Scientist: The target is a bacterial DUF2023 domain-containing protein: MELFKNLIYEYKKGMRDLALYTCESDLVEEFIIILEKMKIQYLFINLPKNKSNLFFGNPFCLEIVRRFSNKELSKLSPYEDFILGIMLGYSRNEQYHRVLSRI

The starting antibody Fv, numbered sequentially along each chain (H: heavy, L: light, target residues unprefixed), is: VH: QVQLQESGPGLVKPSETLSLTCTVSGGSITQSGIYWTWIRQSPGKGLEWIGHIDRRGRTYYNPSLKSRLTISIDTSKTQFSLKLSSVTAADTAIYYCVRWDLYTNSYIWGQGTMVTVSS VL: DIQMTQSPSSLSASVGDRVTITCQASQDIFFNLNWYQQKPGKAPKLLIYDADALQTGVPSRFSGSGSGTDFTFTISSLQPEDIATYFCQHNSALLIAFGGGTKVEIK

Backbone model:
Amino acid sequence: MELFKNLIYEYKKGMRDLALYTCESDLVEEFIIILEKMKIQYLFINLPKNKSNLFFGNPFCLEIVRRFSNKELSKLSPYEDFILGIMLGYSRNEQYHRVLSRI
Amino acid sequence: QVQLQESGPGLVKPSETLSLTCTVSGGSITQSGIYWTWIRQSPGKGLEWIGHIDRRGRTYYNPSLKSRLTISIDTSKTQFSLKLSSVTAADTAIYYCVRWDLYTNSYIWGQGTMVTVSS
Amino acid sequence: DIQMTQSPSSLSASVGDRVTITCQASQDIFFNLNWYQQKPGKAPKLLIYDADALQTGVPSRFSGSGSGTDFTFTISSLQPEDIATYFCQHNSALLIAFGGGTKVEIK
Repeated sequence: MELFKNLIYEYKKGMRDLALYTCESDLVEEFIIILEKMKIQYLFINLPKNKSNLFFGNPFCLEIVRRFSNKELSKLSPYEDFILGIMLGYSRNEQYHRVLSRI
Repeated sequence: QVQLQESGPGLVKPSETLSLTCTVSGGSITQSGIYWTWIRQSPGKGLEWIGHIDRRGRTYYNPSLKSRLTISIDTSKTQFSLKLSSVTAADTAIYYCVRWDLYTNSYIWGQGTMVTVSS
Repeated sequence: DIQMTQSPSSLSASVGDRVTITCQASQDIFFNLNWYQQKPGKAPKLLIYDADALQTGVPSRFSGSGSGTDFTFTISSLQPEDIATYFCQHNSALLIAFGGGTKVEIK
């Protein structure tokens, strides 16, 4: 819960355009209720073993995530993985090196 | 297979309270992400969402009906219910109970029950 | 509270015609919009969810498009069994509202 609230804070302050919070699938509803109260757009993706990825933030970023080739983030192409890392606000220099090492 | 069945009086007098029950079979009523929903359909007005309730008793009501509306859930009987007070002829409709699954974005509809408001 | 404006309220078309129905939301609902088919005496049947996703078992002549506030439902080649009333419905903000419906008839 504290990590989730920190991601909301960073988004509302403009420090990130997109947030990702991974949780157990049967807990997603409670996080969605919080996001709805704050009028933050979201997208969740069910994963195996009762896990889900909850994305929230900029609607354009959410649409890009919705169009990714695979629901499992570990199976994204190197370029899709790079796009995601940039949108999530990870270190840009690390993302540059990461994608170049994978192609 | 989850199934929903509406029950209650088909005739209600004006100014009285409309009371309906939805009995849920073939599944749990306590699942996360399920919204137990009432929707009605009147001739010429189309479909109108009334409200819904989740497993924890949190309610969401159509603002146009909120002042007259109570939705409740009874987990021990696997039922949820609707009470709409001070009814008029405008409340004459087919009433559906509906299971909305937020996680799969799927809907299961009951067969509907006709309620007529008349003296 | 989010209102849905659906148009037209009715239409007549020939078998094989392309049919287009529109819905407008009073505020941004992202892609949280569904399309239903309802035949007389039956509960509504879900055809399209999340604006453009085809429900399992629904013929491919049905499609949806749009996001935000403007949405379109299309029957690419109208068939006799498609005579029905069609509704849009949003489920944004954990709430539900329906459009007024479109009665589709064969001329």

Colleague: All structures and outcomes here come from computation, not experiment.

Scientist: The first candidate combines H:Y103I and L:F31L. H:Y103, in CDR-H3, hydrogen-bonds to the S25 and E29 backbones and rests against V28, E29 and F44. L:F31, in CDR-L1, lies against L43 and R66. Would these swaps raise or lower predicted binding?

Colleague: Lower it sharply, most likely. No reliable pose emerges. The smaller side chains may cover less surface, but either swap could be responsible.

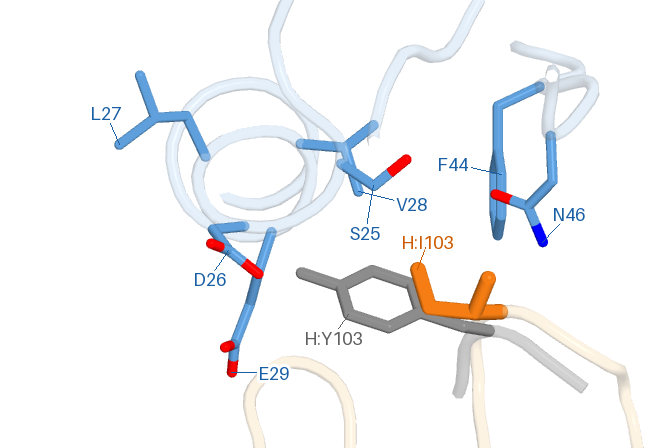
H:Y103I near S25, V28, E29 and F44, with the old side chain gray, the new one orange and target residues blue. The close-ups each come from a single predicted structure, whose polar contacts are dashed; a bond that most other predictions lack is treated as absent in the text.

Scientist: H:L102, in CDR-H3, only grazes E29, I32 and F44. Should H:L102I go into affinity maturation?

Colleague: No; it seems to undermine predicted binding, and the placement becomes uncertain. Such light contacts don't explain that, though branching nearer the backbone might cramp the loop.

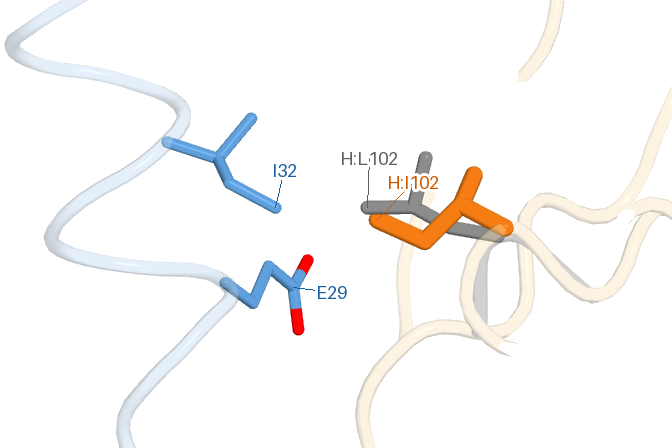
H:L102I beside E29 and I32.

Scientist: H:D54, in CDR-H2, sits close to E29, another negative charge. I'd say H:D54N impairs recognition. True?

Colleague: Not true; recognition is predicted to improve, making this the incumbent. H:N54 hydrogen-bonds to E29. Replacing repulsion with a neutral donor apparently outweighs the loss of H:R58's salt bridges to E29 and E30.

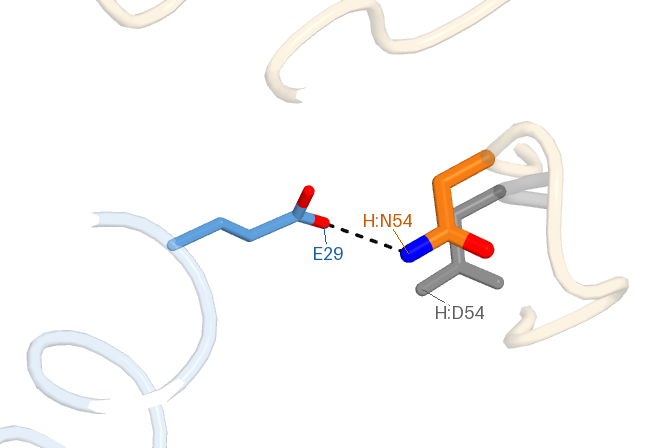
H:D54N beside E29.

Scientist: H:Y35, in CDR-H1, hydrogen-bonds to E29 and leans on it, while L:F30, in CDR-L1, touches L62 and E63. Briefly, how does H:Y35F with L:F30S change binding?

Colleague: It erodes predicted binding badly, leaving no trustworthy pose. One swap removes a hydroxyl donor and the other a hydrophobic ring, so either loss could matter.

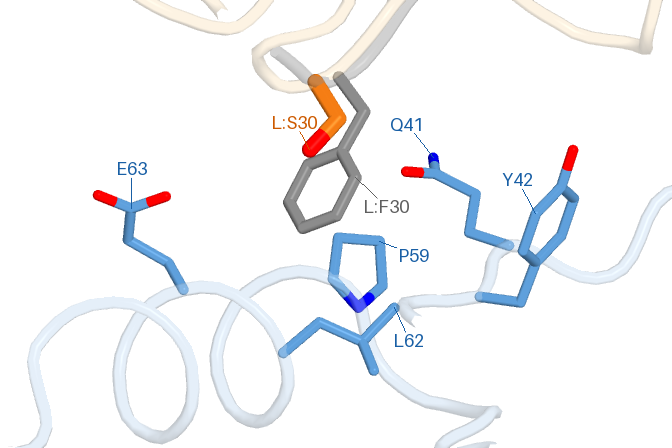
L:F30S near P59, L62 and E63.

Scientist: Take H:G33N, H:Y103R and L:S92I. H:G33, in CDR-H1, bonds to E29 through its backbone, H:Y103 lies across V28, E29 and F44, and L:S92, in CDR-L3, has no steady contact. Would the binder hold on more firmly?

Colleague: No, far less firmly, by prediction. The complex can't be placed with confidence, so there are no contacts to single out a swap.

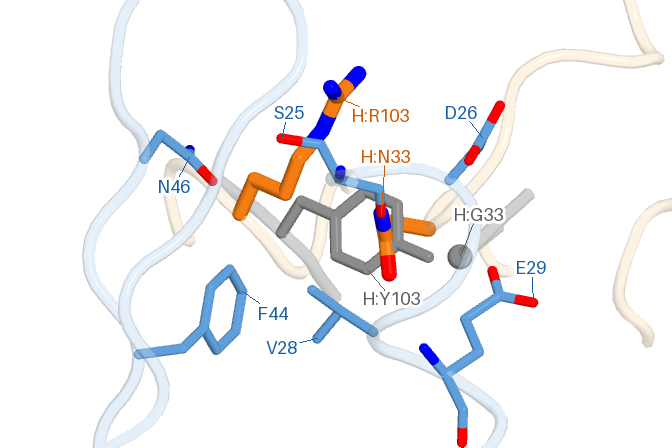
H:Y103R and H:G33N near S25, D26, E29 and F44.

Scientist: L:F30 touches L62 and E63, and L:L94, in CDR-L3, touches I32 and E36. Would L:F30Y with L:L94P raise or lower expected binding?

Colleague: Lower it greatly, most likely, with no dependable pose. Proline restricts the backbone and lacks an amide hydrogen, which might disturb the loop, but its effect isn't isolated.

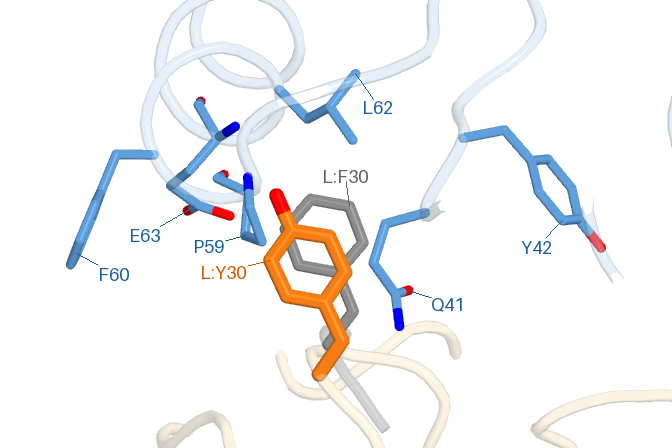
L:F30Y near P59, L62 and E63, overlaid on the earlier pose.

Scientist: H:L102 now rests against F44, and L:F31 against L43 and R66. Should H:L102I with L:F31Y go forward?

Colleague: No; predicted binding falls steeply and the pose is unresolved. H:L102I was already unfavorable alone, so the added hydroxyl can't simply be blamed.

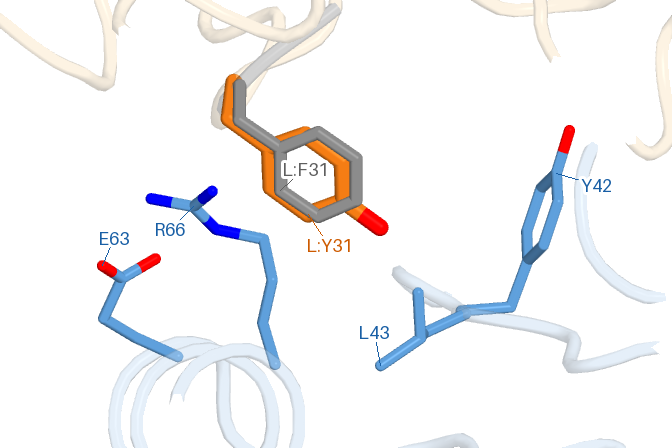
L:F31Y near L43 and R66.

Scientist: H:G33, H:Y35 and H:Y103 all hydrogen-bond to E29. Suppose I claim that H:G33R, H:Y35K and H:Y103N together impair recognition.

Colleague: True, severely so in the prediction, and no convincing pose appears. Positive charge near a glutamate sounds attractive, but these swaps probably disrupt the close fit around it.

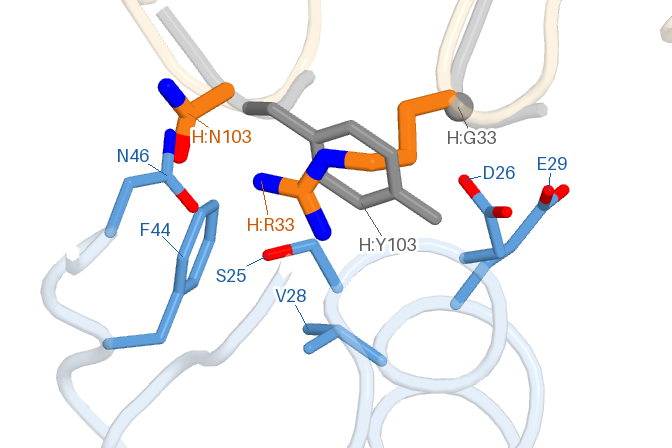
H:Y103N and H:G33R near S25, D26, E29 and F44, overlaid on the earlier pose.

Scientist: H:R56, in CDR-H2, forms a salt bridge with E30, and L:A93, in CDR-L3, bonds to E36 through its backbone. What do H:R56K and L:A93I do?

Colleague: They boost predicted binding greatly, and both join the incumbent. L:I93 keeps the backbone bond and nestles against I32, I33 and E36, while H:K56 only brushes E30. L:L94 gains a backbone bond to E36 and contact with K37, though H:Y103 lets go of E29. Covering the helix's hydrophobic patch is the likely benefit, but the swaps aren't separated.

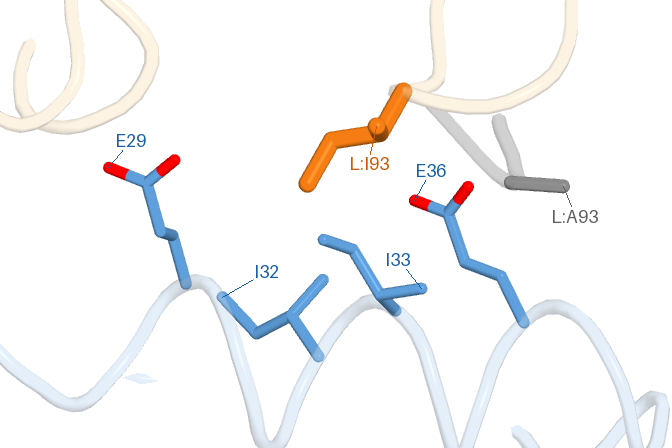
L:A93I near I32, I33 and E36, with the old binder overlaid on the new pose.

Scientist: H:L102 touches E29 and F44. H:Y103 bonds to the S25 backbone and touches V28 and F44. With H:L102M and H:Y103R, would the grip be firmer?

Colleague: Yes, firmer in the prediction, so both are kept. H:M102 preserves leucine's contacts. H:R103 lies against S25, forms a salt bridge with D26 and bonds to N46 through its backbone. Flexible methionine and the charge pairing may both help. H:Y103R appeared in an earlier losing candidate, so context seems to matter.

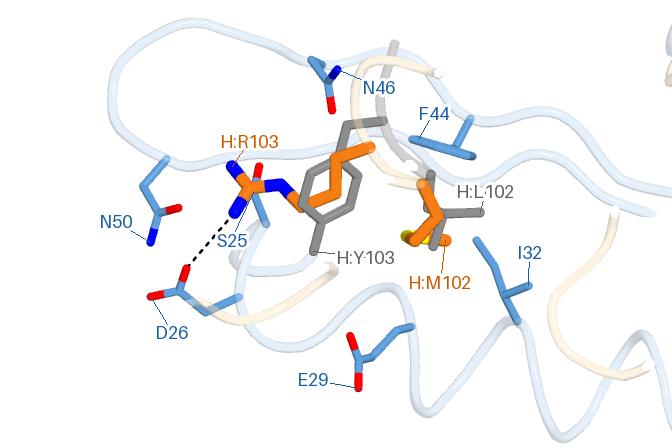
H:Y103R and H:L102M near S25, D26, F44 and N46.

Scientist: H:Y35 bonds to E29, L:S92 skims E36, and L:L94 touches E36 and K37, with a backbone bond to E36. Would H:Y35N, L:S92D and L:L94I raise or lower predicted binding?

Colleague: Lower it considerably, most likely. No pose is credible. Asparagine may fall short of E29 and aspartate may repel E36, but the causes can't be untangled.

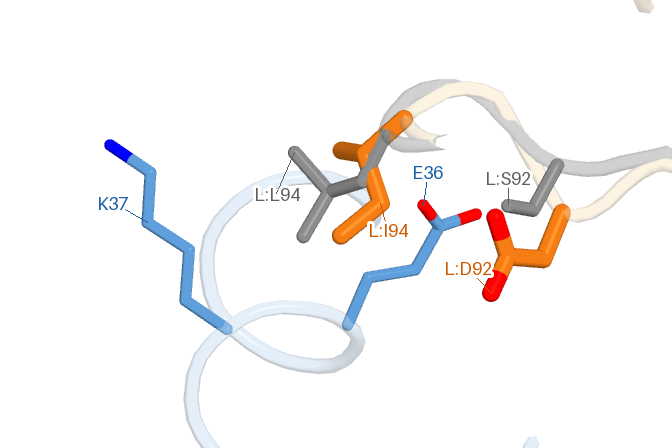
L:L94I and L:S92D near E36 and K37, overlaid on the earlier pose.

Scientist: H:R103 pairs with D26, L:F30 touches L62, and L:L94 lies against E36 and K37. Should H:R103Y, L:F30Y and L:L94G be adopted?

Colleague: No; they seem to undermine predicted binding. H:Y103 regains backbone partners at S25 and E29, and L:Y30 bonds to those of L62 and E63. However, the D26 salt bridge, the leucine's packing and H:M102's contact with F44 disappear. Those losses apparently outweigh the new hydrogen bonds.

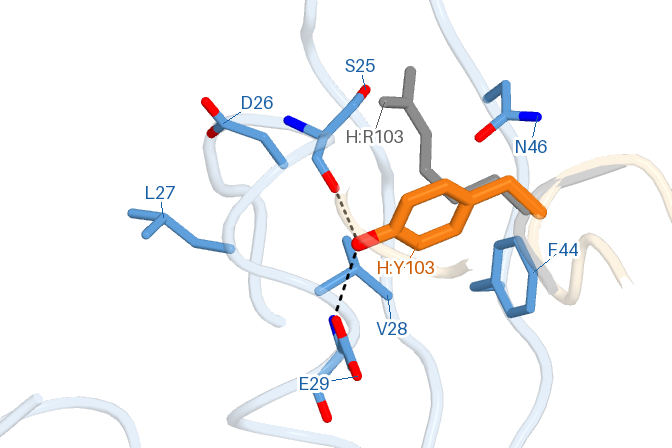
H:R103Y near S25, D26, V28 and F44.

Scientist: L:D52, in CDR-L2, forms a salt bridge with R66. L:D52F would impair recognition: true?

Colleague: True, and the predicted drop is large. The ring settles against P59, F60 and E63, but the pose shifts, and the bridge from H:K56 to E30 goes too. The charge pair with R66 probably helps position the whole binder.

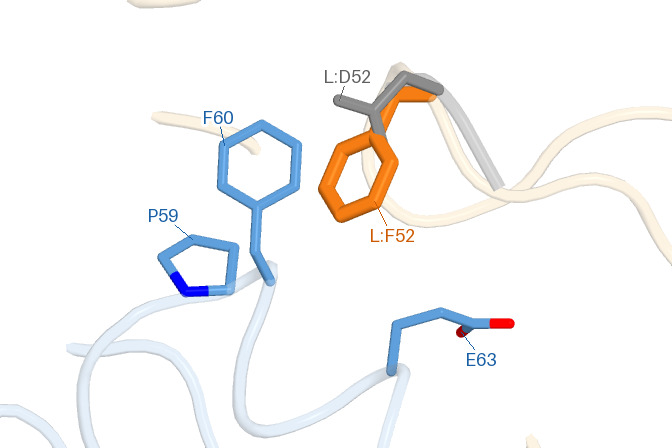
L:D52F near P59, F60 and E63, with the old binder overlaid on the new pose.

Scientist: H:Y35 still bonds to and leans on E29, and L:S92 hardly reaches E36. How do H:Y35L and L:S92G change binding?

Colleague: They erode predicted binding heavily. Both new residues make only glancing contact. H:Y60 picks up a bond to E29, but H:K56 loses E30. The missing tyrosine is a plausible cause, since every candidate replacing it has fared poorly, though always alongside other swaps.

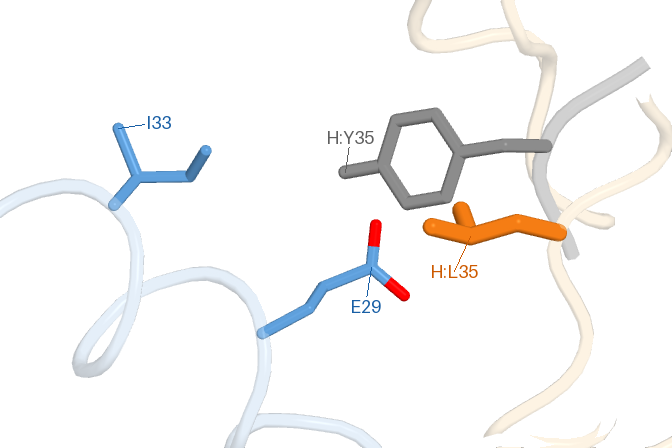
H:Y35L near E29 and I33.

Scientist: L:I93 sits against E29, I32 and I33, with its backbone bonded to E36. Would L:I93N hold the target more firmly?

Colleague: No, much less firmly, as modelled, and without a reliable pose. Asparagine is similar in size but polar, which suggests this patch needs hydrophobic cover.

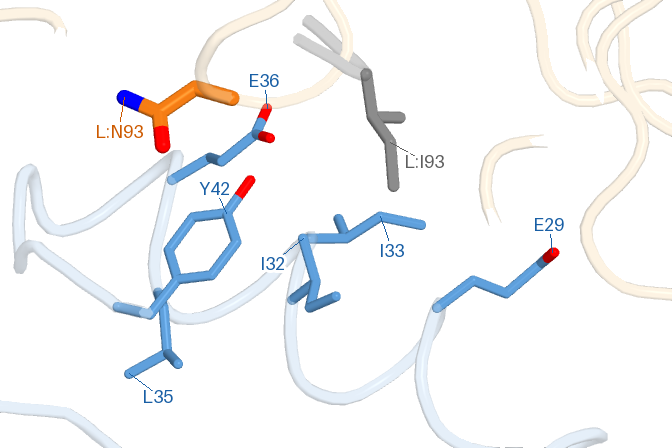
L:I93N near E29, I32, I33 and E36, overlaid on the earlier pose.

Scientist: H:G33 bonds to E29 through its backbone, H:R58 in CDR-H2 touches I33, and L:N32 in CDR-L1 grazes Q41. Would H:G33N, H:R58I and L:N32K raise or lower expected binding?

Colleague: Raise it, most likely, and all are kept. H:N33 retains its backbone bond and adds bonds to the S25 and E29 backbones. L:K32 lies along Y42 and bonds to its backbone, while H:I58 makes no lasting contact. The added bonds may explain the gain, but credit is shared, and H:G33N previously lost in different company.

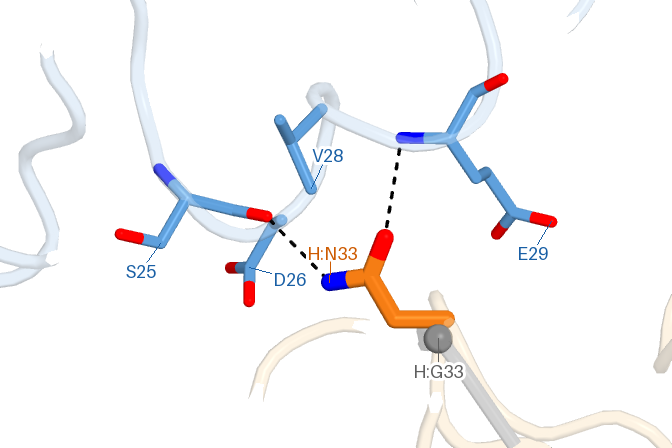
H:G33N near S25, D26, V28 and E29.

Scientist: Which design is best overall?

Colleague: That last candidate, with a confident modelled interface and far better predicted binding than the start. It carries H:G33N, H:D54N, H:R56K, H:R58I, H:L102M, H:Y103R, L:N32K and L:A93I: VH: QVQLQESGPGLVKPSETLSLTCTVSGGSITQSNIYWTWIRQSPGKGLEWIGHINRKGITYYNPSLKSRLTISIDTSKTQFSLKLSSVTAADTAIYYCVRWDMRTNSYIWGQGTMVTVSS VL: DIQMTQSPSSLSASVGDRVTITCQASQDIFFKLNWYQQKPGKAPKLLIYDADALQTGVPSRFSGSGSGTDFTFTISSLQPEDIATYFCQHNSILLIAFGGGTKVEIK

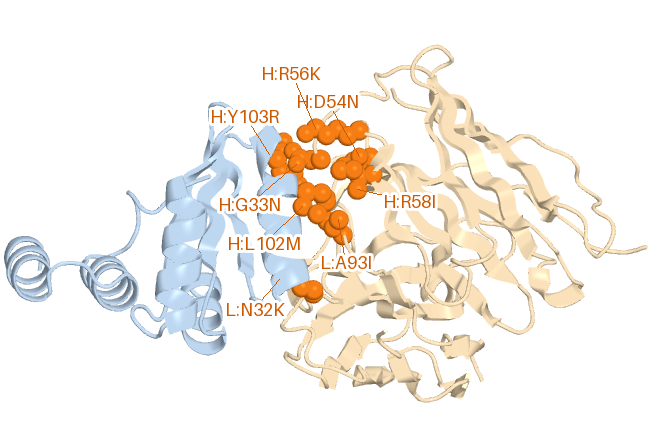
The final complex, with the target pale blue, the binder pale orange and side chains differing from the start as orange spheres.

Scientist: So what does this target want from a binder?

Colleague: The predictions favor neutral hydrogen-bond donors around E29: tyrosine at H:35 and asparagine at H:54 and, in this setting, H:33. They favor hydrophobic isoleucine at L:93 over I32 and I33, and aspartate at L:52 opposite R66. Single swaps give the clearest support for H:54, L:93 and L:52.

Less certainly, they favor methionine at H:102 against F44, with arginine at H:103 near S25 and N46, though its D26 salt bridge is absent from the final model. Lysines at H:56 and L:32 reach E30 and the Y42 backbone. The phenylalanines at L:30 and L:31 cover L62 and L43, and leucine at L:94 lies against E36 and K37.

They disfavor an acid at H:54 facing E29, a polar side chain at L:93, isoleucine at H:102, and trading the R66 salt bridge for hydrophobic bulk.